Mutating a nanobody against archaeal uridylate kinase

The target was an archaeal uridylate kinase, the enzyme that phosphorylates UMP. All structures and effects on binding described here were computed, and none was tested experimentally.

Target sequence: MLSRYVISLGGSLLSPREGLLEYLEEFRDLLLNELEEERQFFIVTGGGELARKYMDFSRGAGASQYHLDLIGIEATRMNALLLSSYFGEFSNGEPFRTVEEAALYGELYPVVVGGGTVPGHSTDAVSALVAERVGAELFVNLTAVDGVYDRDPRKHEDARLLEKISTEELLRLTVSGGFSAGTHMVIDPLAAVILHRSGIKCAVANGSKLDNLKSILRGEEFAGTLILPSGGCR

Starting nanobody: QLQLVESGGGLVQAGGSLRLSCTASGSTYPSGWFRQGPGKEREFVAYIDGYSGSTYYADSVKGRFTISRDNAKNTLYLQMNSLKSEDTAVYYCAATVGAGDDIKLVWGKGTRVTVSS

The two are predicted to dock like this:
Amino acid sequence: MLSRYVISLGGSLLSPREGLLEYLEEFRDLLLNELEEERQFFIVTGGGELARKYMDFSRGAGASQYHLDLIGIEATRMNALLLSSYFGEFSNGEPFRTVEEAALYGELYPVVVGGGTVPGHSTDAVSALVAERVGAELFVNLTAVDGVYDRDPRKHEDARLLEKISTEELLRLTVSGGFSAGTHMVIDPLAAVILHRSGIKCAVANGSKLDNLKSILRGEEFAGTLILPSGGCR
Amino acid sequence: QLQLVESGGGLVQAGGSLRLSCTASGSTYPSGWFRQGPGKEREFVAYIDGYSGSTYYADSVKGRFTISRDNAKNTLYLQMNSLKSEDTAVYYCAATVGAGDDIKLVWGKGTRVTVSS
Repeated sequence: MLSRYVISLGGSLLSPREGLLEYLEEFRDLLLNELEEERQFFIVTGGGELARKYMDFSRGAGASQYHLDLIGIEATRMNALLLSSYFGEFSNGEPFRTVEEAALYGELYPVVVGGGTVPGHSTDAVSALVAERVGAELFVNLTAVDGVYDRDPRKHEDARLLEKISTEELLRLTVSGGFSAGTHMVIDPLAAVILHRSGIKCAVANGSKLDNLKSILRGEEFAGTLILPSGGCR
Repeated sequence: QLQLVESGGGLVQAGGSLRLSCTASGSTYPSGWFRQGPGKEREFVAYIDGYSGSTYYADSVKGRFTISRDNAKNTLYLQMNSLKSEDTAVYYCAATVGAGDDIKLVWGKGTRVTVSS
């Protein structure tokens, strides 16, 4: 019986850089090794800095928000296609475009890769929807930050990393303080609502060092935030 | 530029009903209702996924409130039945704007609901 995991892979981790090849090879090898433990992975990639830069150029031309969202989606899909090339025949070649396609590909591949779907859905919301649809054991959010803070650590020196919170606490955090362009949000309200409703565990961790992901997948202590369904049991 | 305008708030007796509306300007997806009671933090009430039509509710309102959407009018609704004094709050409409990992939440100005006993 397969244990299913959903990984939201932040777009900043996929930005072109020296060392990206080695990072992606290590990510691939880590997950392929875990397939021997009867595990299946669904990966949703973010858009990152290139998405934001292209959106800025299009915004300068007066593009509608809908158009900007489509650019963001295409950037996520480009990164998904990049990632799928490292998995070869273990993954779907064409990134999934919908949550239902992800589920269908899950009947064929041990590693399923996709990006954004529609305007208004973050890659975290897509990941949470996939996790709910396939009955995932764990949702892992790999980001450029160390986890969920009680406030934006880039703006507040007294921000505190939260090691363990409930999905109810997560949802409160997503609505506190109001958000606008430029405000950092680890997990958006829709994703938080889905996680709370579905009862899916979530781990948020800095994905730049893959030993952290390895620890998460093995149920070991890790650096980051563990988010548990209401009640906090288990 | 996205603007969200709520309407339909007012004074109502406990047990009564009220329907809130939120109309969005521009190309947007008004998707959620939130509220802030006296002396409390803003909290989630209801959310509707504009793509799938799936709905989500806070436990405190499940069974009493219904969120719905009229895409032709770009309008989000919250039907509130069996109102309690605890439902007294300013109600805010919200839209999730963006895609991928560049997401923001845009808020309306709010409409006040007061439930008298």

Residues are numbered sequentially along each chain, without an antibody numbering scheme. In the starting design, the binder's long third loop lay against several target loops. Its Gly98 and Gly100 paired backbone to backbone with target Gly120 and Thr123, and its Asp101 reached a glycine-rich site. The binder's Phe34, Phe44, Tyr47 and Tyr56 covered a largely hydrophobic patch of target helices that included Leu171, Val175, Leu190 and Val193.

Trial 1. Binder aspartate 49, which hydrogen-bonded to target His121, was changed to glutamine. Through this mutation, predicted affinity fell sharply, and the starting design remained the running best. The variant could not be placed on the target with confidence. A longer, uncharged side chain probably could not reproduce the aspartate's fit to the histidine.

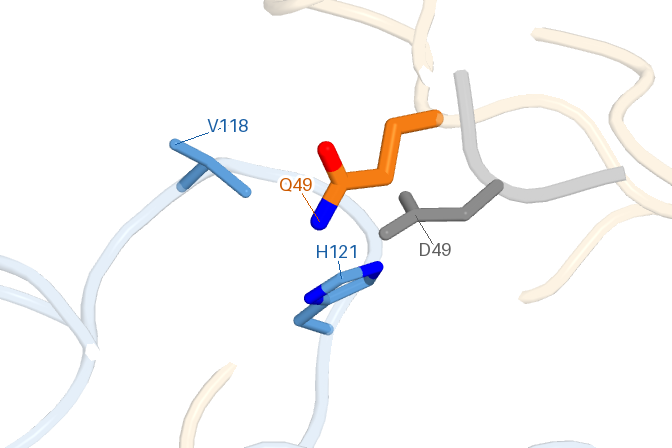
Aspartate 49 to glutamine, with the old side chain in gray, the new one in orange, and target Val118 and His121 in blue. The close-ups each come from a single predicted structure, whose polar contacts are dashed; the text counts only contacts that most of the models share.

Trial 2. Binder lysine 104, which only grazed target Met185, was changed to glutamate. The variant was predicted to keep about the affinity of the running best and was not carried forward. Glu104 found no stable partner, although binder Tyr51 and Thr96 gained contacts with target Thr98 and Gly120. Tolerance of a reversed charge suggested that the lysine contributed little.

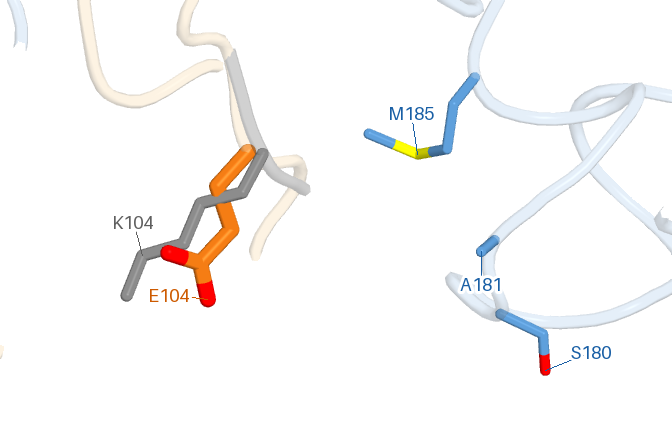
Lysine 104 to glutamate, near target Ser180, Ala181 and Met185.

Trial 3. Two binder mutations came together, tyrosine 29 to valine and lysine 104 to tryptophan. Tyr29 had no lasting contact, and Lys104 brushed target Met185. As far as predicted binding went, the pair was neutral, and neither was kept. Val29 stayed free, and Trp104 rested on target Ala181. Contacts gained elsewhere, including a salt bridge from binder Asp102 to target Arg52, brought no evident benefit.

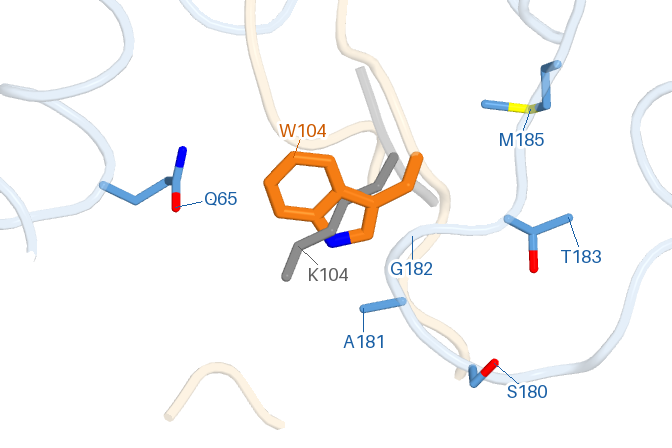
Lysine 104 to tryptophan, near target Ala181, Thr183 and Met185.

Trial 4. The binder's tyrosine 56 was changed to leucine and its aspartate 101 to tyrosine. Tyr56 had lain against target Val193, Ile194 and Arg197, while Asp101 had hydrogen-bonded to the backbone of target Gly11, Gly47 and Gly48. As a result of the pair, much predicted affinity was lost, and both were dropped. No reliable pose emerged. Reduced packing on the helix or crowding at the glycines could have been responsible, but the trial did not separate them.

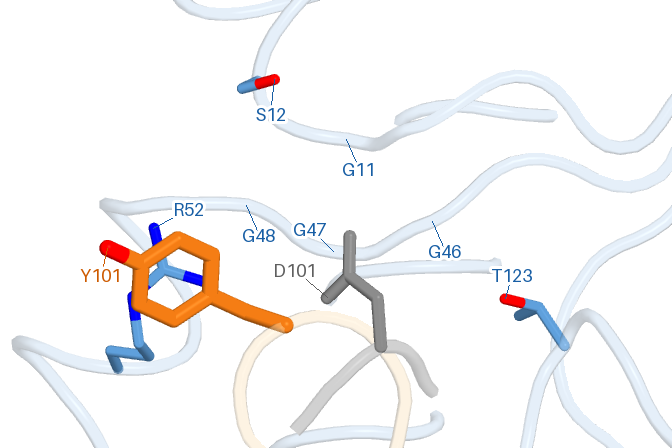
Aspartate 101 to tyrosine, with the variant laid onto the earlier design's pose beside target Gly11, Gly47 and Gly48.

Trial 5. Binder alanine 99, nestled against target Asp69 and Ile73, was changed to phenylalanine. With this mutation, modelled affinity fell steeply, and the alanine stayed. The variant had no dependable placement, plausibly because the space beside this target helix admitted a methyl group but not a ring.

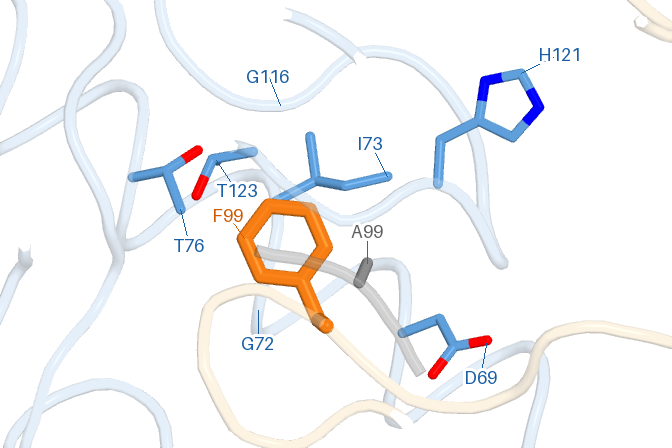
Alanine 99 to phenylalanine, near target Asp69, Gly72 and Ile73.

Trial 6. Binder aspartate 101, hydrogen-bonded to the target's glycine-rich site, was changed to methionine. The variant was predicted to lose affinity and was set aside. Met101 lay against target Gly47, Ala51, Arg52 and Met55, but binder Gly98 and Gly100 lost their backbone pairing with the target. Nonpolar packing apparently could not replace a carboxylate accepting bonds from backbone NH groups, even with new polar contacts elsewhere.

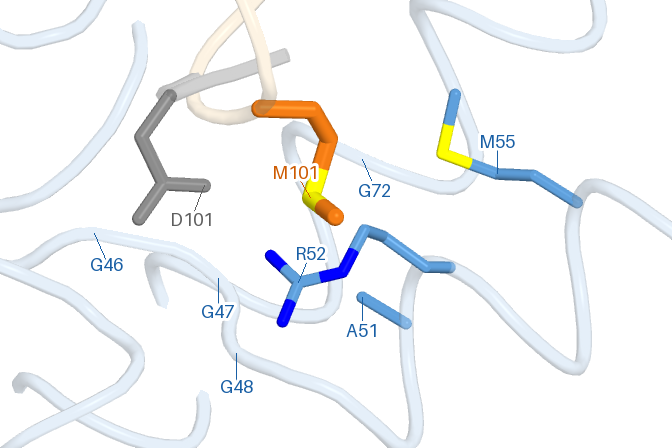
Aspartate 101 to methionine, near target Gly47, Ala51, Arg52 and Met55.

Trial 7. The binder's glycine 50 was changed to tryptophan and its serine 54 to glutamate. Neither old residue touched the target consistently. For predicted binding, the pair was beneficial, and this variant became the running best. Trp50 leaned on target Pro119 and hydrogen-bonded to its backbone, Glu54 formed a salt bridge with target Arg197, and binder Tyr29 met target Gly120. An indole offers a proline both a flat face and an NH donor, while glutamate complements arginine's charge, so either mutation or both may have helped.

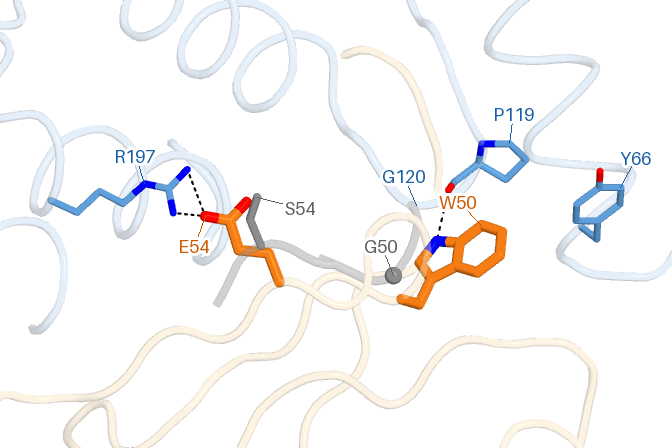
Glycine 50 to tryptophan and serine 54 to glutamate, with target Pro119, Gly120 and Arg197.

Trial 8. Binder glycine 98, by now only skimming target Gln65 and Asp69, was changed to arginine. As a result, computed affinity was lost, and the glycine was retained. Arg98 touched target Ser122, and its backbone hydrogen-bonded to target Arg59. However, binder Tyr29 left target Pro119 and Gly120, and binder Trp50 lost its hydrogen bond. The bulky side chain may have displaced a closely fitted loop.

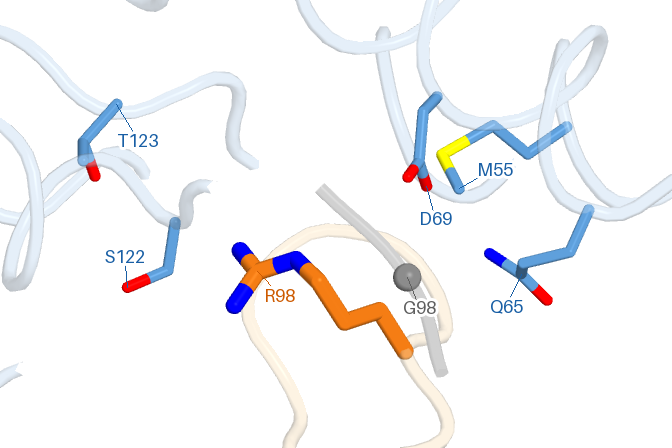
Glycine 98 to arginine, near target Gln65, Asp69 and Ser122.

Trial 9. Binder glycine 100, whose backbone hydrogen-bonded to target Thr123, was changed to alanine. Through this mutation, predicted affinity rose, giving a new running best. Ala100 kept the backbone pairing and also touched target Gly72. Binder Gly98 and Ala99 gained contacts with target Gln65 and Met55, although the binder lost Tyr29's packing and Trp50's hydrogen bond. The methyl probably filled a small gap, and it may have stiffened the loop.

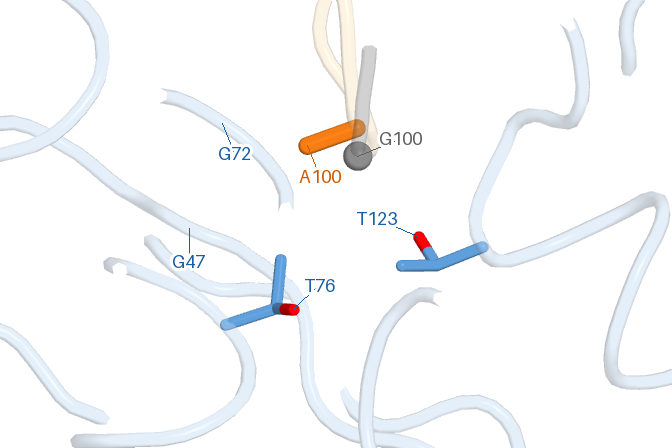
Glycine 100 to alanine, near target Gly72, Thr76 and Thr123.

Trial 10. Lysine 104 to glutamate was tried on the new running best, where this binder residue lightly touched target Thr183 and Met185. The variant was expected to bind about as tightly as before and was not adopted. Glu104 settled against target Thr183, a contact that seemed too peripheral to matter.

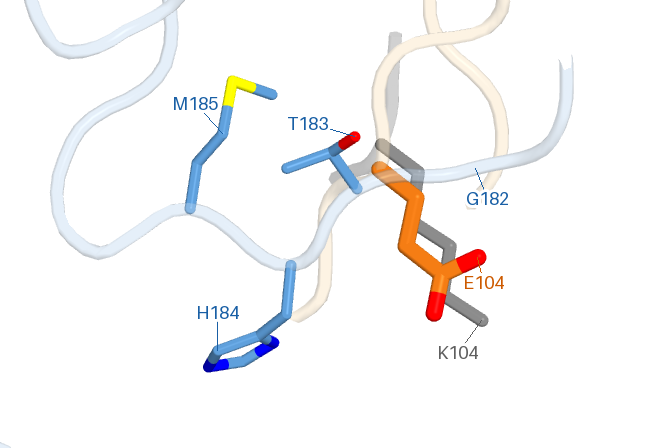
Lysine 104 to glutamate, near target Thr183, His184 and Met185.

Trial 11. Binder tyrosine 51, which rested on target Val118, was changed to phenylalanine. As far as modelled binding went, removing the hydroxyl was detrimental, and the tyrosine stayed. The new ring lay on target Pro119 instead, and binder Tyr29 gained a hydrogen bond to target Asp69. Leaving Val118 may have been the cost, since the hydroxyl had shown no hydrogen bond to the target.

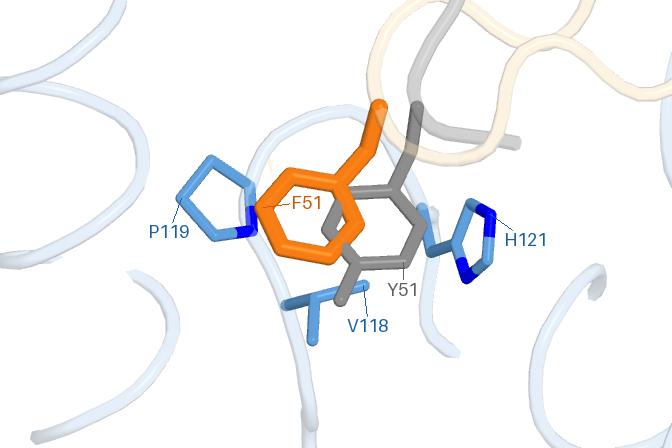
Tyrosine 51 to phenylalanine, near target Val118, Pro119 and His121.

Trial 12. Binder aspartate 101 was changed to asparagine. In the running best, the aspartate touched target Gly46 and hydrogen-bonded to the backbone of target Gly11 and Gly47. The mutation resulted in a large loss of predicted affinity and was discarded. Asn101 made only glancing contact with the site, and binder Ala100 lost its pairing with target Thr123, among other losses. Because asparagine nearly matches aspartate in size, the site likely needed the negative charge.

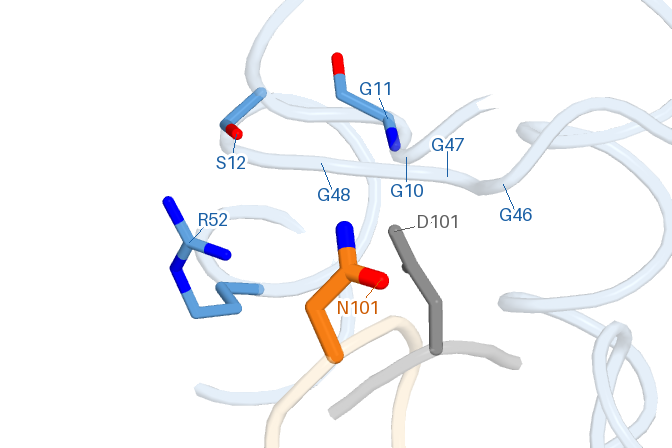
Aspartate 101 to asparagine, near target Gly11, Gly46, Gly47 and Gly48.

Trial 13. Binder lysine 104, still in faint contact with target Thr183 and Met185, was changed to glutamine. With this mutation, computed affinity held roughly steady, and the running best was unchanged. Gln104 lay along target Gly182, Thr183 and His184, and binder Asp102 formed a salt bridge with target Arg52. Added contact along this edge again seemed to count for little.

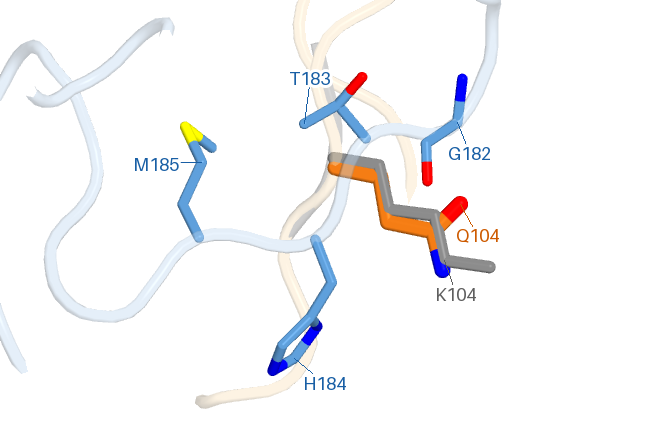
Lysine 104 to glutamine, near target Gly182, Thr183 and His184.

Trial 14. Binder tyrosine 51, the partner of target Val118, was changed to valine. The variant was predicted to roughly match the running best in affinity and was not taken forward. Val51 touched target Val118 and His121, and the whole pose shifted, trading some contacts for others. Valine also lacks a hydroxyl, so staying on Val118 may explain why it fared better than phenylalanine, though the shift made this uncertain.

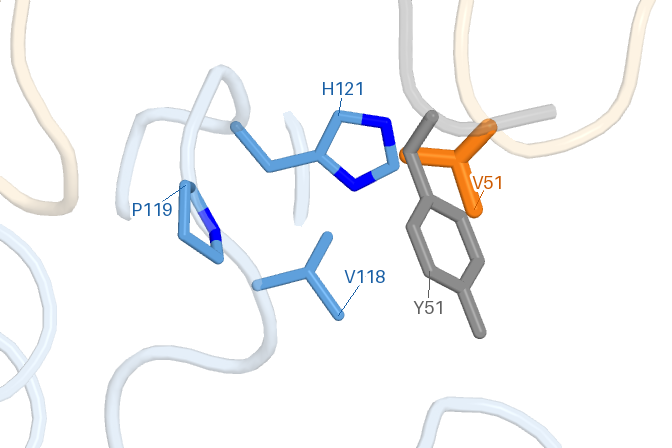
Tyrosine 51 to valine, near target Val118, Pro119 and His121.

Trial 15. Binder proline 30, which had no persistent target contact, was changed to asparagine. In terms of predicted binding, the mutation was beneficial, and it was kept. Asn30 hydrogen-bonded to the backbone of target Gly120, and its neighbor Tyr29 engaged target Asp69 and Pro119, although the contacts gained in trial 9 disappeared. The amide supplied a donor that proline lacks, and a freer backbone may have helped Tyr29 settle.

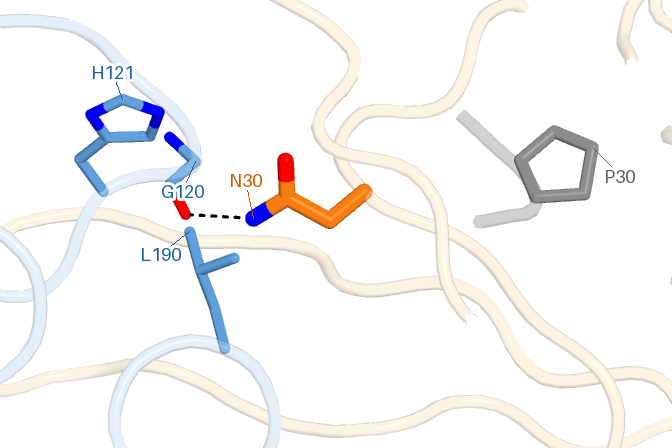
Proline 30 to asparagine, with the old binder laid onto the new pose beside target Gly120, His121 and Leu190.

The best design overall combined proline 30 to asparagine, glycine 50 to tryptophan, serine 54 to glutamate and glycine 100 to alanine. It was predicted to bind far better than the starting design, and its interface was modelled with confidence.

Final nanobody: QLQLVESGGGLVQAGGSLRLSCTASGSTYNSGWFRQGPGKEREFVAYIDWYSGETYYADSVKGRFTISRDNAKNTLYLQMNSLKSEDTAVYYCAATVGAADDIKLVWGKGTRVTVSS

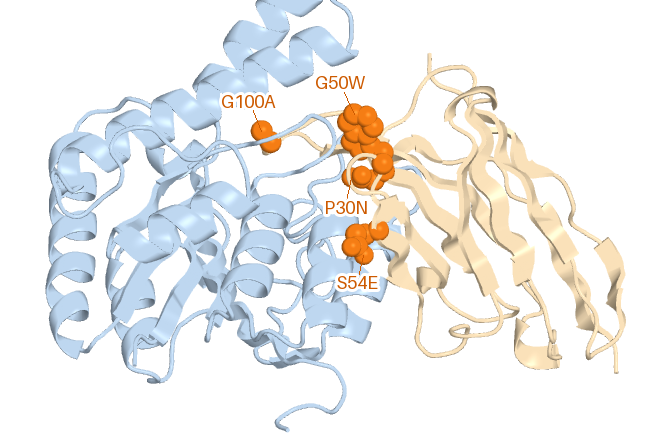
The final complex, with the target in pale blue, the binder in pale orange, and side chains that differ from the start as orange spheres.

The predictions favored a binder anchored by Asp101 in the target's glycine-rich site and by Asp49 at target His121. They favored small residues in the third loop, where binder Gly98, Ala99 and Ala100 fitted between the target's Asp69 helix and its Gly120 to Thr123 stretch. Around target Val118 to Gly120, they preferred a hydrogen-bond donor at binder position 30 and, less certainly, a residue at 51 that stayed on Val118. Binder Trp50 on target Pro119 and binder Glu54 at target Arg197 were favored as a pair. The binder's aromatic Phe34, Phe44, Tyr47 and Tyr56 still covered the hydrophobic helices, although none was tested alone. The changes to avoid were neutral replacements for either anchoring aspartate and bulky side chains at binder positions 98 and 99, while varying position 104 offered no predicted gain.